Mutating an antibody Fv against a Flavobacteriaceae N-acetyltransferase

The starting design is an antibody Fv that sits on a pair of strands, and the loop between them, in an N-acetyltransferase from Flavobacteriaceae. All structures and binding outcomes here come from prediction, not measurement.

Target: MKVSVEKNLERRRYETEVNGYTAFIEYIKAKNAIYLTHTEVPVQLEGHGVGTAMVKEVLNRLKEEGDKVAPLCPFVAAFIKKNREWVPMVADGYNVG

Starting Fv: VH: EVQLQQSGADLVKPGASVKLSCTASGFTFNYIEFHWVKQRPEQGLEWIGRIKSDNGNTKYDPKFQGKATITTDTSSNTAYLQLSSLTSEDTAVYYCASGNLIQIPGLAYWGQGTSVTVSS VL: DIQMTQSPASLSASVGETVTITCRASGNIHGFLAWYQQKQGKSPQLLVYSASNLADGVPSRFSGSGSGTQYSLKINSLQPEDFGSYYCQHTFNTPRTFGGGTKLEIK

In silico complex, binder last:
């Protein structure tokens, strides 16, 4: 599944809308990294791979913008741990195991 | 019972603008997602765009970028569709529609439609 | 953007027959598809959401199916009140494009 992601500056989160429902990853912009702090997928979207697709698209966007990531959200950390090609994006001082 | 009540028919001249309204009532939630749909005479349905009443966020079909502007007034539970630089191709019935975002993602509620006629 | 190709454009059938209307999406819509009925001079009404779920009050002779890019609406035992136009719409993302429609006429 491929999804579009939009950055919501007011709510400080990356959002994707599927079937009228919004999934999101909250962020905090720090000096040296983007902290990804919380991931939410509505129950109506469970079982379709929306969460995984959203994380991948957020990481693609951050890579294109030259940002590093602090994966504070367990969902994002687990994604990077399983998909090692993203490990170079992890900010200094953080690791996913 | 959820109802979407639309403004009355308009006869307008080419090059003018028109603003259609859609007022929601009878819903149990404090926000609504308004969709606008165009249907030219004896033609199919075209999705124009939608607005979320809680934050004002809009999405449009690219075909309607620059033609249509969707706004809301949350104090009156009303959405508006403004159409600019009218031509004969804008002659159509315009529907507002909404879904129950909690349970049903489709457009479960429809207004009665507003006829716009563009005539020289 | 995802385009919906609906077929047939028109269909003539007798009361009691079974008919099937199809929609093809130009990209995967993951089952996020709605069907609408529009009778002459009236607003559309939702029949099916999420490919196969009947909306409230819709008779069980209507059924939706499909996945990926291919979807169908089936009407068993056609009734006189079923004639009119039918539209599919994907709800996966925006724009939420409609199919071109199918006009169902009773013989």
């Amino acid at each position: 599944m491929k999804v579009s992601v939009e950055k919501n500056l007011e709510r400080r989160r990356y959002e994707t809308e599927v079937n009228g429902y919004t999934a999101f990853i909250e962020y905090i912009k720090a000096k040296n990294a983007i902290y990804l702090t919380h991931t939410e997928v509505p129950v109506q979207l469970e079982g379709h791979g929306v969460g995984t697709a959203m994380v991948k698209e957020v990481l693609n966007r951050l890579k294109e913008e030259g940002d590093k990531v602090a994966p504070l959200c367990p969902f994002v950390a687990a994604f990077i741990k399983k998909n090692r090609e993203w490990v170079p994006m992890v900010a200094d001082g953080y690791n996913v195991g | 019972e959820v109802q979407l009540q639309q403004s009355g028919a308009d006869l307008v001249k080419p090059g003018a603008s028109v603003k259609l309204s859609c007022t929601a009532s009878g819903f149990t939630f404090n926000y609504i997602e308004f969709h606008w749909v165009k249907q030219r005479p004896e033609q199919g349905l075209e999705w124009i765009g939608r607005i979320k009443s809680d934050n004002g966020n809009t999405k449009y079909d690219p075909k309607f970028q620059g033609k249509a502007t969707i706004t809301t007034d949350t104090s009156s539970n009303t959405a508006y569709l403004q159409l600019s630089s009218l031509t004969s191709e804008d002659t159509a019935v315009y529907y507002c529609a909404s879904g129950n975002l909690i349970q049903i993602p489709g457009l479960a509620y429809w207004g009665q439609g507003t006829s716009v006629t563009v005539s020289s | 953007d995802i385009q919906m190709t609906q077929s047939p454009a028109s269909l003539s059938a007798s009361v009691g027959e079974t008919v099937t209307i199809t929609c093809r999406a130009s990209g995967n819509i993951h089952g996020f598809l709605a069907w609408y009925q529009q009778k002459q001079g009236k607003s559309p009404q939702l029949l099916v959401y999420s490919a196969s779920n009947l909306a409230d009050g819709v008779p069980s002779r209507f059924s939706g199916s499909g996945s990926g890019t291919q979807y169908s609406l089936k009407i068993n035992s056609l009734q006189p009140e079923d004639f009119g136009s039918y539209y599919c719409q994907h709800t996966f993302n925006t724009p939420r494009t409609f199919g071109g429609g199918t006009k169902l006429e009773i013989k």

Numbering runs sequentially along each chain. Heavy Arg50 and Lys52 form salt bridges with target Glu17, despite the like charge of heavy Glu33 nearby, and heavy Lys59 pairs with target Glu6. Heavy Leu101 and Ile102 make backbone hydrogen bonds to target Tyr21 and Gln44, respectively. Target Asn19 lies against heavy Pro105 and light Phe32 and hydrogen-bonds with light Thr91 and the backbone of light Phe92. Light His30, Phe32 and Phe92 together cover target Met1, Val18 and His48.

Round 1 combines heavy Asp54 to Tyr, light His30 to Leu and light Thr91 to Ser, and predicted affinity is far lower. Heavy position 54 stays clear of the target, light Leu30 still rests on target Met1, and light Ser91 keeps the bonds to target Asn19. The contacts don't explain the drop.

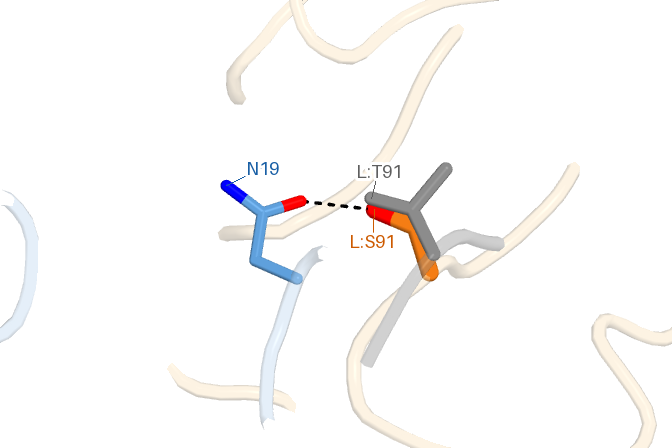
Light Thr91 to Ser beside target Asn19, with the old side chain gray, the new one orange and the target blue. Throughout, dashed lines are the polar contacts of just the one model drawn; the text goes by what most predictions agree on, which may be fewer bonds.

Round 2, heavy Arg50 to His, Lys59 to Asp and Pro105 to Asn, comes out far behind in the prediction. The complex cannot be modelled reliably. The original residues supply salt bridges to target Glu17 and Glu6 and packing on Asn19, so removing positive charge opposite those acids is one plausible cause.

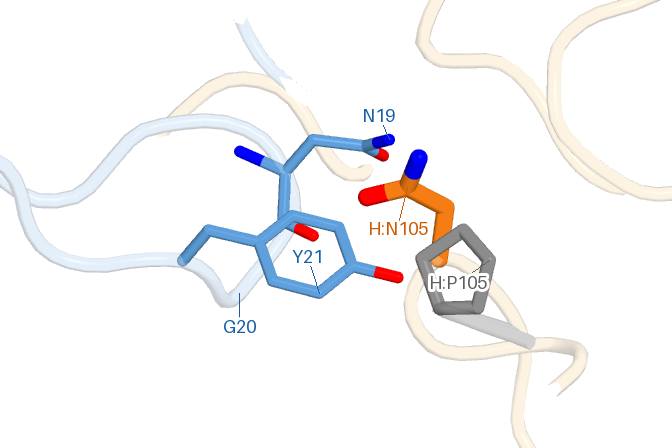
Heavy Pro105 to Asn, overlaid on the earlier pose, with target Asn19, Gly20 and Tyr21.

In round 3, heavy Ile104 to Trp leaves predicted affinity about the same. Either side chain only grazes target Tyr21, so the larger ring apparently adds little. The starting design remains the current lead.

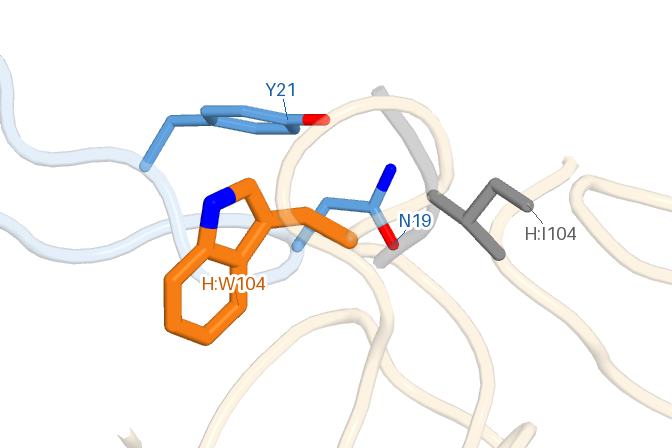
Heavy Ile104 to Trp near target Asn19 and Tyr21.

Light Thr91 to Asp, in round 4, is computed to be strongly unfavorable. Threonine holds target Asn19 through both backbone and side chain, while the variant finds no dependable placement. A carboxylate may be too costly to strip of water here.

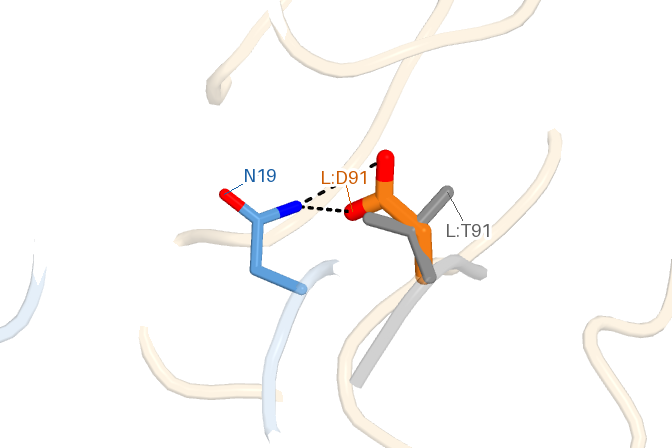
Light Thr91 to Asp next to target Asn19.

Round 5 brings heavy Leu101 to Met, light Phe32 to Tyr and light Thr91 to Val, and underperforms badly in silico. No trustworthy binding geometry emerges. Valine lacks the hydroxyl that threonine offers target Asn19, which makes it a suspect, although the other mutations also alter interface residues.

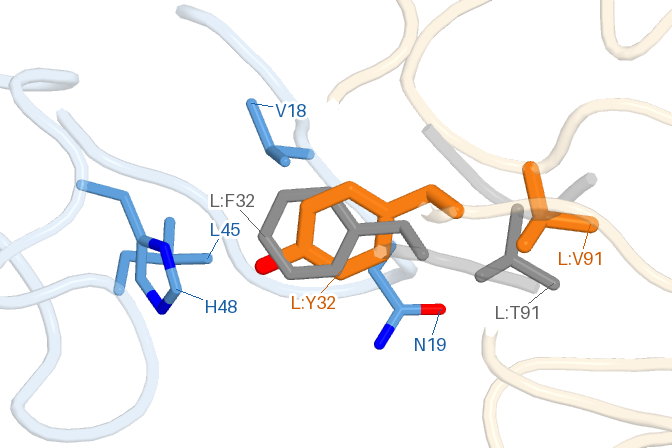
Light Phe32 to Tyr and Thr91 to Val with target Val18, Asn19, Leu45 and His48.

Round 6 changes light Arg96 to Tyr, which is expected to hurt a great deal. Arginine only brushes target Glu17 and Gly20. Tyrosine gains a hydrogen bond to that glutamate, and light Thr91 gains packing on target Asn19, so the contacts would suggest the opposite result. Perhaps the rigid ring fits poorly.

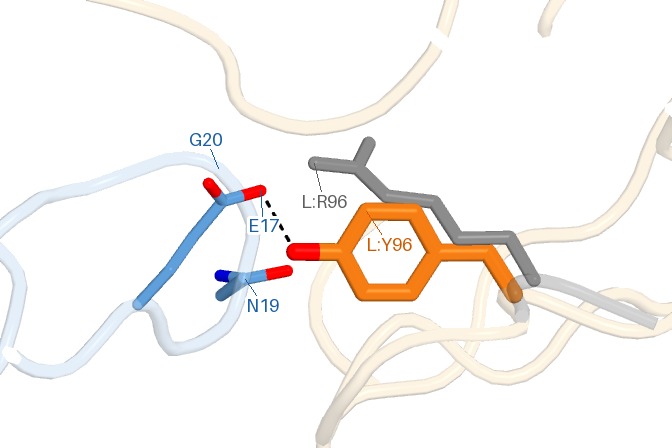
Light Arg96 to Tyr with target Glu17, Asn19 and Gly20.

With light Ser50 to Asp, round 7 comes out ahead in the prediction. Serine hardly reaches target Asn19, whereas aspartate hydrogen-bonds to it. A carboxylate is a good acceptor for an asparagine amide, and this seems to outweigh losing the backbone bond from heavy Leu101 to target Tyr21. This variant becomes the current lead.

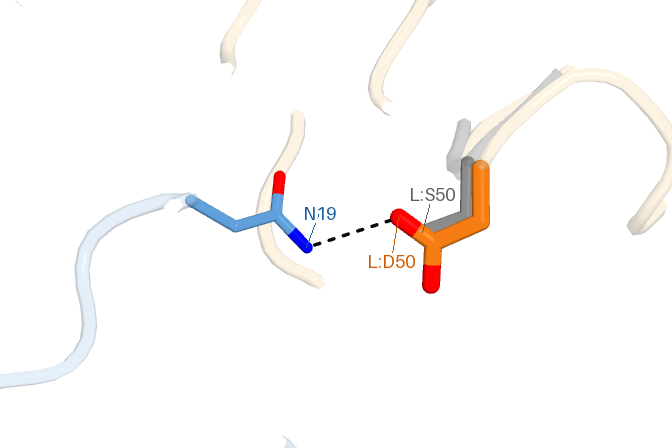
Light Ser50 to Asp beside target Asn19.

Round 8 adds heavy Lys52 to Arg, heavy Gln103 to Lys and light Arg96 to Leu, and predicted affinity is lower. In the current lead, heavy Lys52 bridges to target Glu17 and hydrogen-bonds to target Thr22. Arginine keeps only a faint touch on the latter, and the other two positions lose marginal contacts. The missing salt bridge is a likely contributor, since equal charge does not ensure equal geometry.

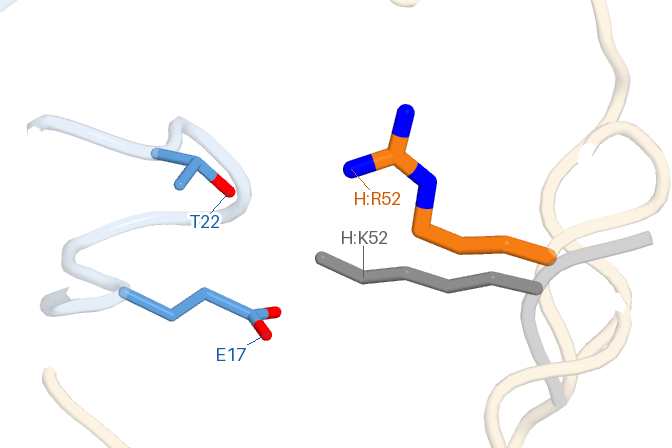
Heavy Lys52 to Arg with target Glu17 and Thr22.

In round 9, light Asp50 to Tyr underperforms the current lead by a wide margin in silico. Tyrosine trades the bond to target Asn19 for packing and a hydrogen bond on target His48, and heavy Leu101 regains its bond to target Tyr21. These gains apparently cannot replace a short acid at the asparagine.

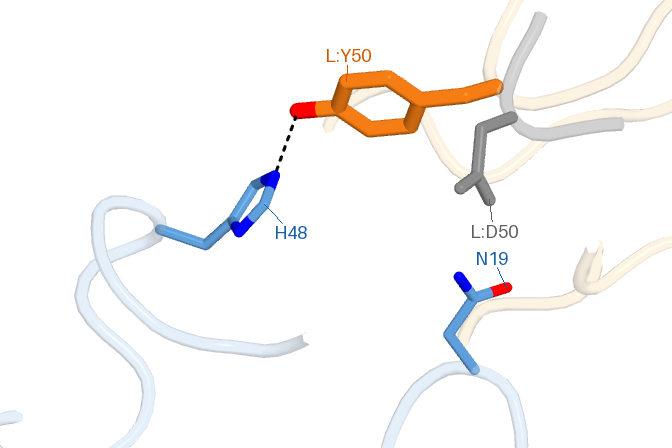
Light Asp50 to Tyr with target Asn19 and His48.

Round 10 takes heavy Gln103 to Asn, light His30 to Asn and light Phe92 to Val, a set computed to be very unfavorable. Heavy position 103 remains peripheral, and light Asn30 adds hydrogen bonds with target His48. Light Val92 keeps the backbone bond to target Asn19 but no longer covers Met1 and Val18 there, which suggests that the phenyl ring's hydrophobic reach matters.

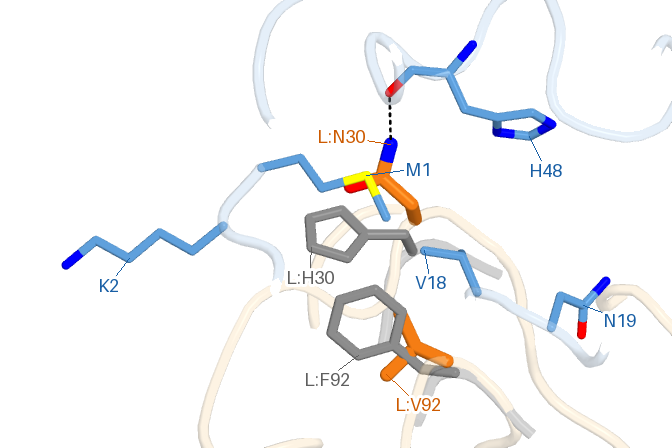
Light Phe92 to Val and His30 to Asn with target Met1, Val18, Asn19 and His48.

Round 11, light Asp50 to Glu, is expected to hurt. Glutamate still bonds to target Asn19, and the bond from heavy Leu101 to target Tyr21 returns, so the contacts offer no clear reason. The longer, more flexible side chain may cost more to hold in place.

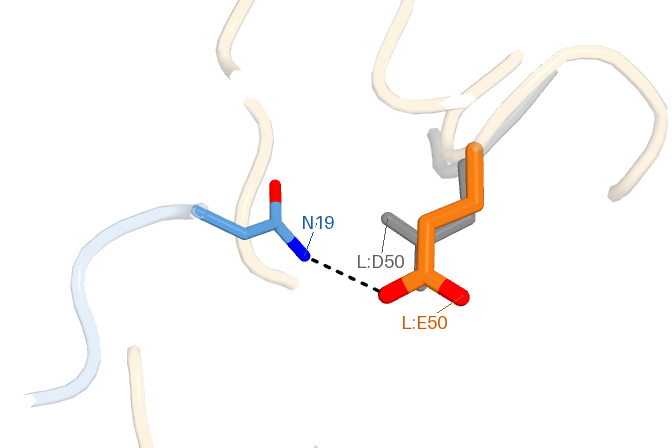
Light Asp50 to Glu beside target Asn19.

For round 12, heavy Lys52 to Asn, heavy Ile104 to Leu and light Phe92 to Asn together give much lower predicted affinity. The Fv docks differently. Heavy Asn52 rests on target Gly20 without the old salt bridge, heavy Leu104 makes no lasting contact, and light Asn92 leaves target Met1, Val18 and Asn19 to bond with target Ser4 and Arg61. Losing charged and hydrophobic anchors together may explain the shift.

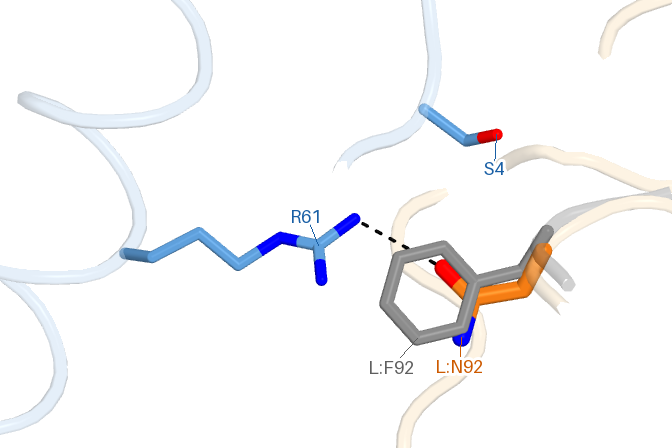
Light Phe92 to Asn with target Ser4 and Arg61, the old binder overlaid on the new pose.

Round 13 combines heavy Ile104 to Tyr, light His30 to Trp and light Arg96 to Ile, and outperforms the current lead in silico. Light Trp30 lies on target Met1 as histidine did, heavy Tyr104 only skims target Tyr21, and light Ile96 has no stable contact. Meanwhile heavy Leu101 settles onto target Gly20 and Tyr21 and recovers its backbone bond. A broader ring on methionine or a better seated heavy CDR3 could be responsible, but no mutation is tested alone. All three carry forward, along with light Asp50.

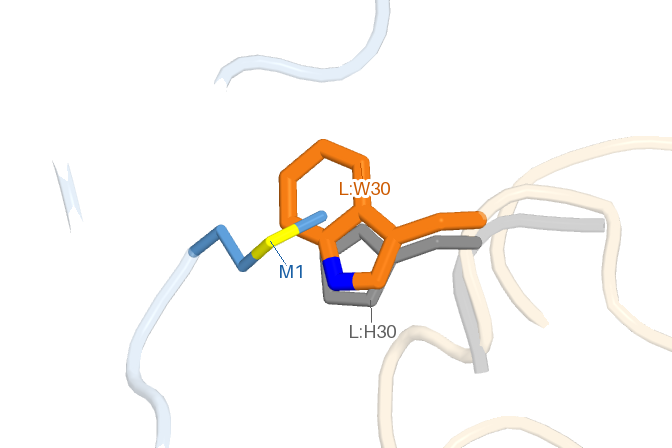
Light His30 to Trp beside target Met1.

In round 14, heavy Leu101 to Met, light Phe32 to Trp and light Asp50 to Thr come out well behind in the prediction. Heavy Met101 preserves leucine's contacts, and light Trp32 extends to target Met1 and Leu45. However, light Thr50 drops the bond to target Asn19, and heavy Pro105 loses its packing on target Tyr21. The lost bond or crowding by tryptophan could underlie this large setback.

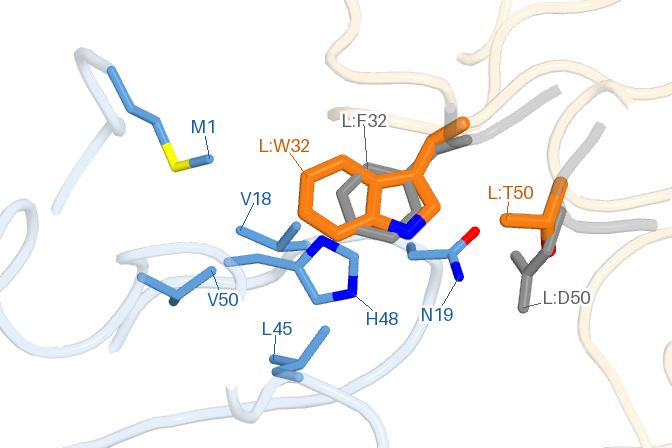
Light Phe32 to Trp and Asp50 to Thr with target Met1, Val18, Asn19, Leu45 and His48.

Round 15 tries heavy Leu101 to Asp, heavy Pro105 to Ile and light Phe92 to Arg, and is expected to hurt severely. The model cannot place this Fv with confidence. The original residues pack along target Met1 and Val18 through Tyr21, where charged replacements probably fit poorly, and removing proline may also reshape the heavy loop.

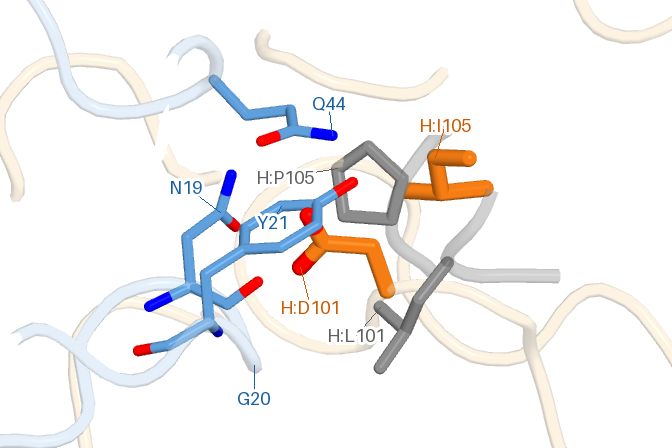
Heavy Leu101 to Asp and Pro105 to Ile, overlaid on the earlier pose, with target Asn19, Gly20, Tyr21 and Gln44.

Round 16 changes only light Phe92 to Glu, and predicted affinity is far lower. No reliable docking results. An acid is presumably a poor substitute for a ring lying across target Met1 and Val18, in keeping with the other variants that lose this phenylalanine.

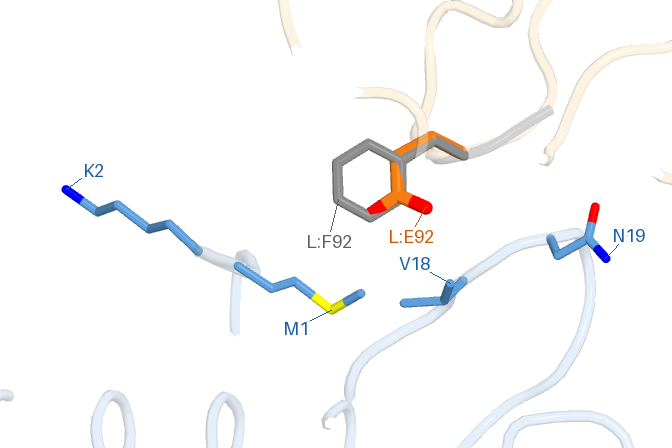
Light Phe92 to Glu, overlaid on the earlier pose, with target Met1, Lys2, Val18 and Asn19.

The best design overall is that of round 13, carrying heavy Ile104 to Tyr and light His30 to Trp, Ser50 to Asp and Arg96 to Ile. It comes out far ahead of the start in the prediction, with a confidently modelled interface.

Final Fv: VH: EVQLQQSGADLVKPGASVKLSCTASGFTFNYIEFHWVKQRPEQGLEWIGRIKSDNGNTKYDPKFQGKATITTDTSSNTAYLQLSSLTSEDTAVYYCASGNLIQYPGLAYWGQGTSVTVSS VL: DIQMTQSPASLSASVGETVTITCRASGNIWGFLAWYQQKQGKSPQLLVYDASNLADGVPSRFSGSGSGTQYSLKINSLQPEDFGSYYCQHTFNTPITFGGGTKLEIK

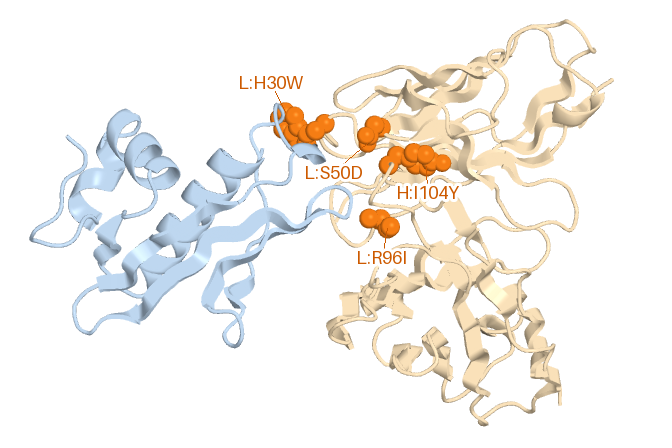
The whole final complex, with the target pale blue, the binder pale orange and side chains that differ from the start as orange spheres.

The predictions favor a binder that surrounds target Asn19 with short polar partners, namely aspartate at light 50 and neutral threonine at light 91. They also favor phenylalanine at light 92 over target Met1 and Val18. Single mutations support each of these choices.

The remaining preferences rest on combined mutations and are less certain. They include basic heavy Arg50, Lys52 and Lys59 facing target Glu17 and Glu6, nonpolar heavy Leu101 and Pro105 along target Asn19 through Tyr21, and aromatic light Trp30 and Phe32 against target Met1, Val18 and His48. Heavy 104 accepts large aromatics, and light 96 can do without its charge in the final combination.

The changes to avoid, by these predictions, are acids at light 91 or 92, tyrosine at light 50 or 96, and probably any loss of the heavy chain's salt bridges. Extra contacts alone are a poor guide, since several variants gain them and still have lower predicted affinity.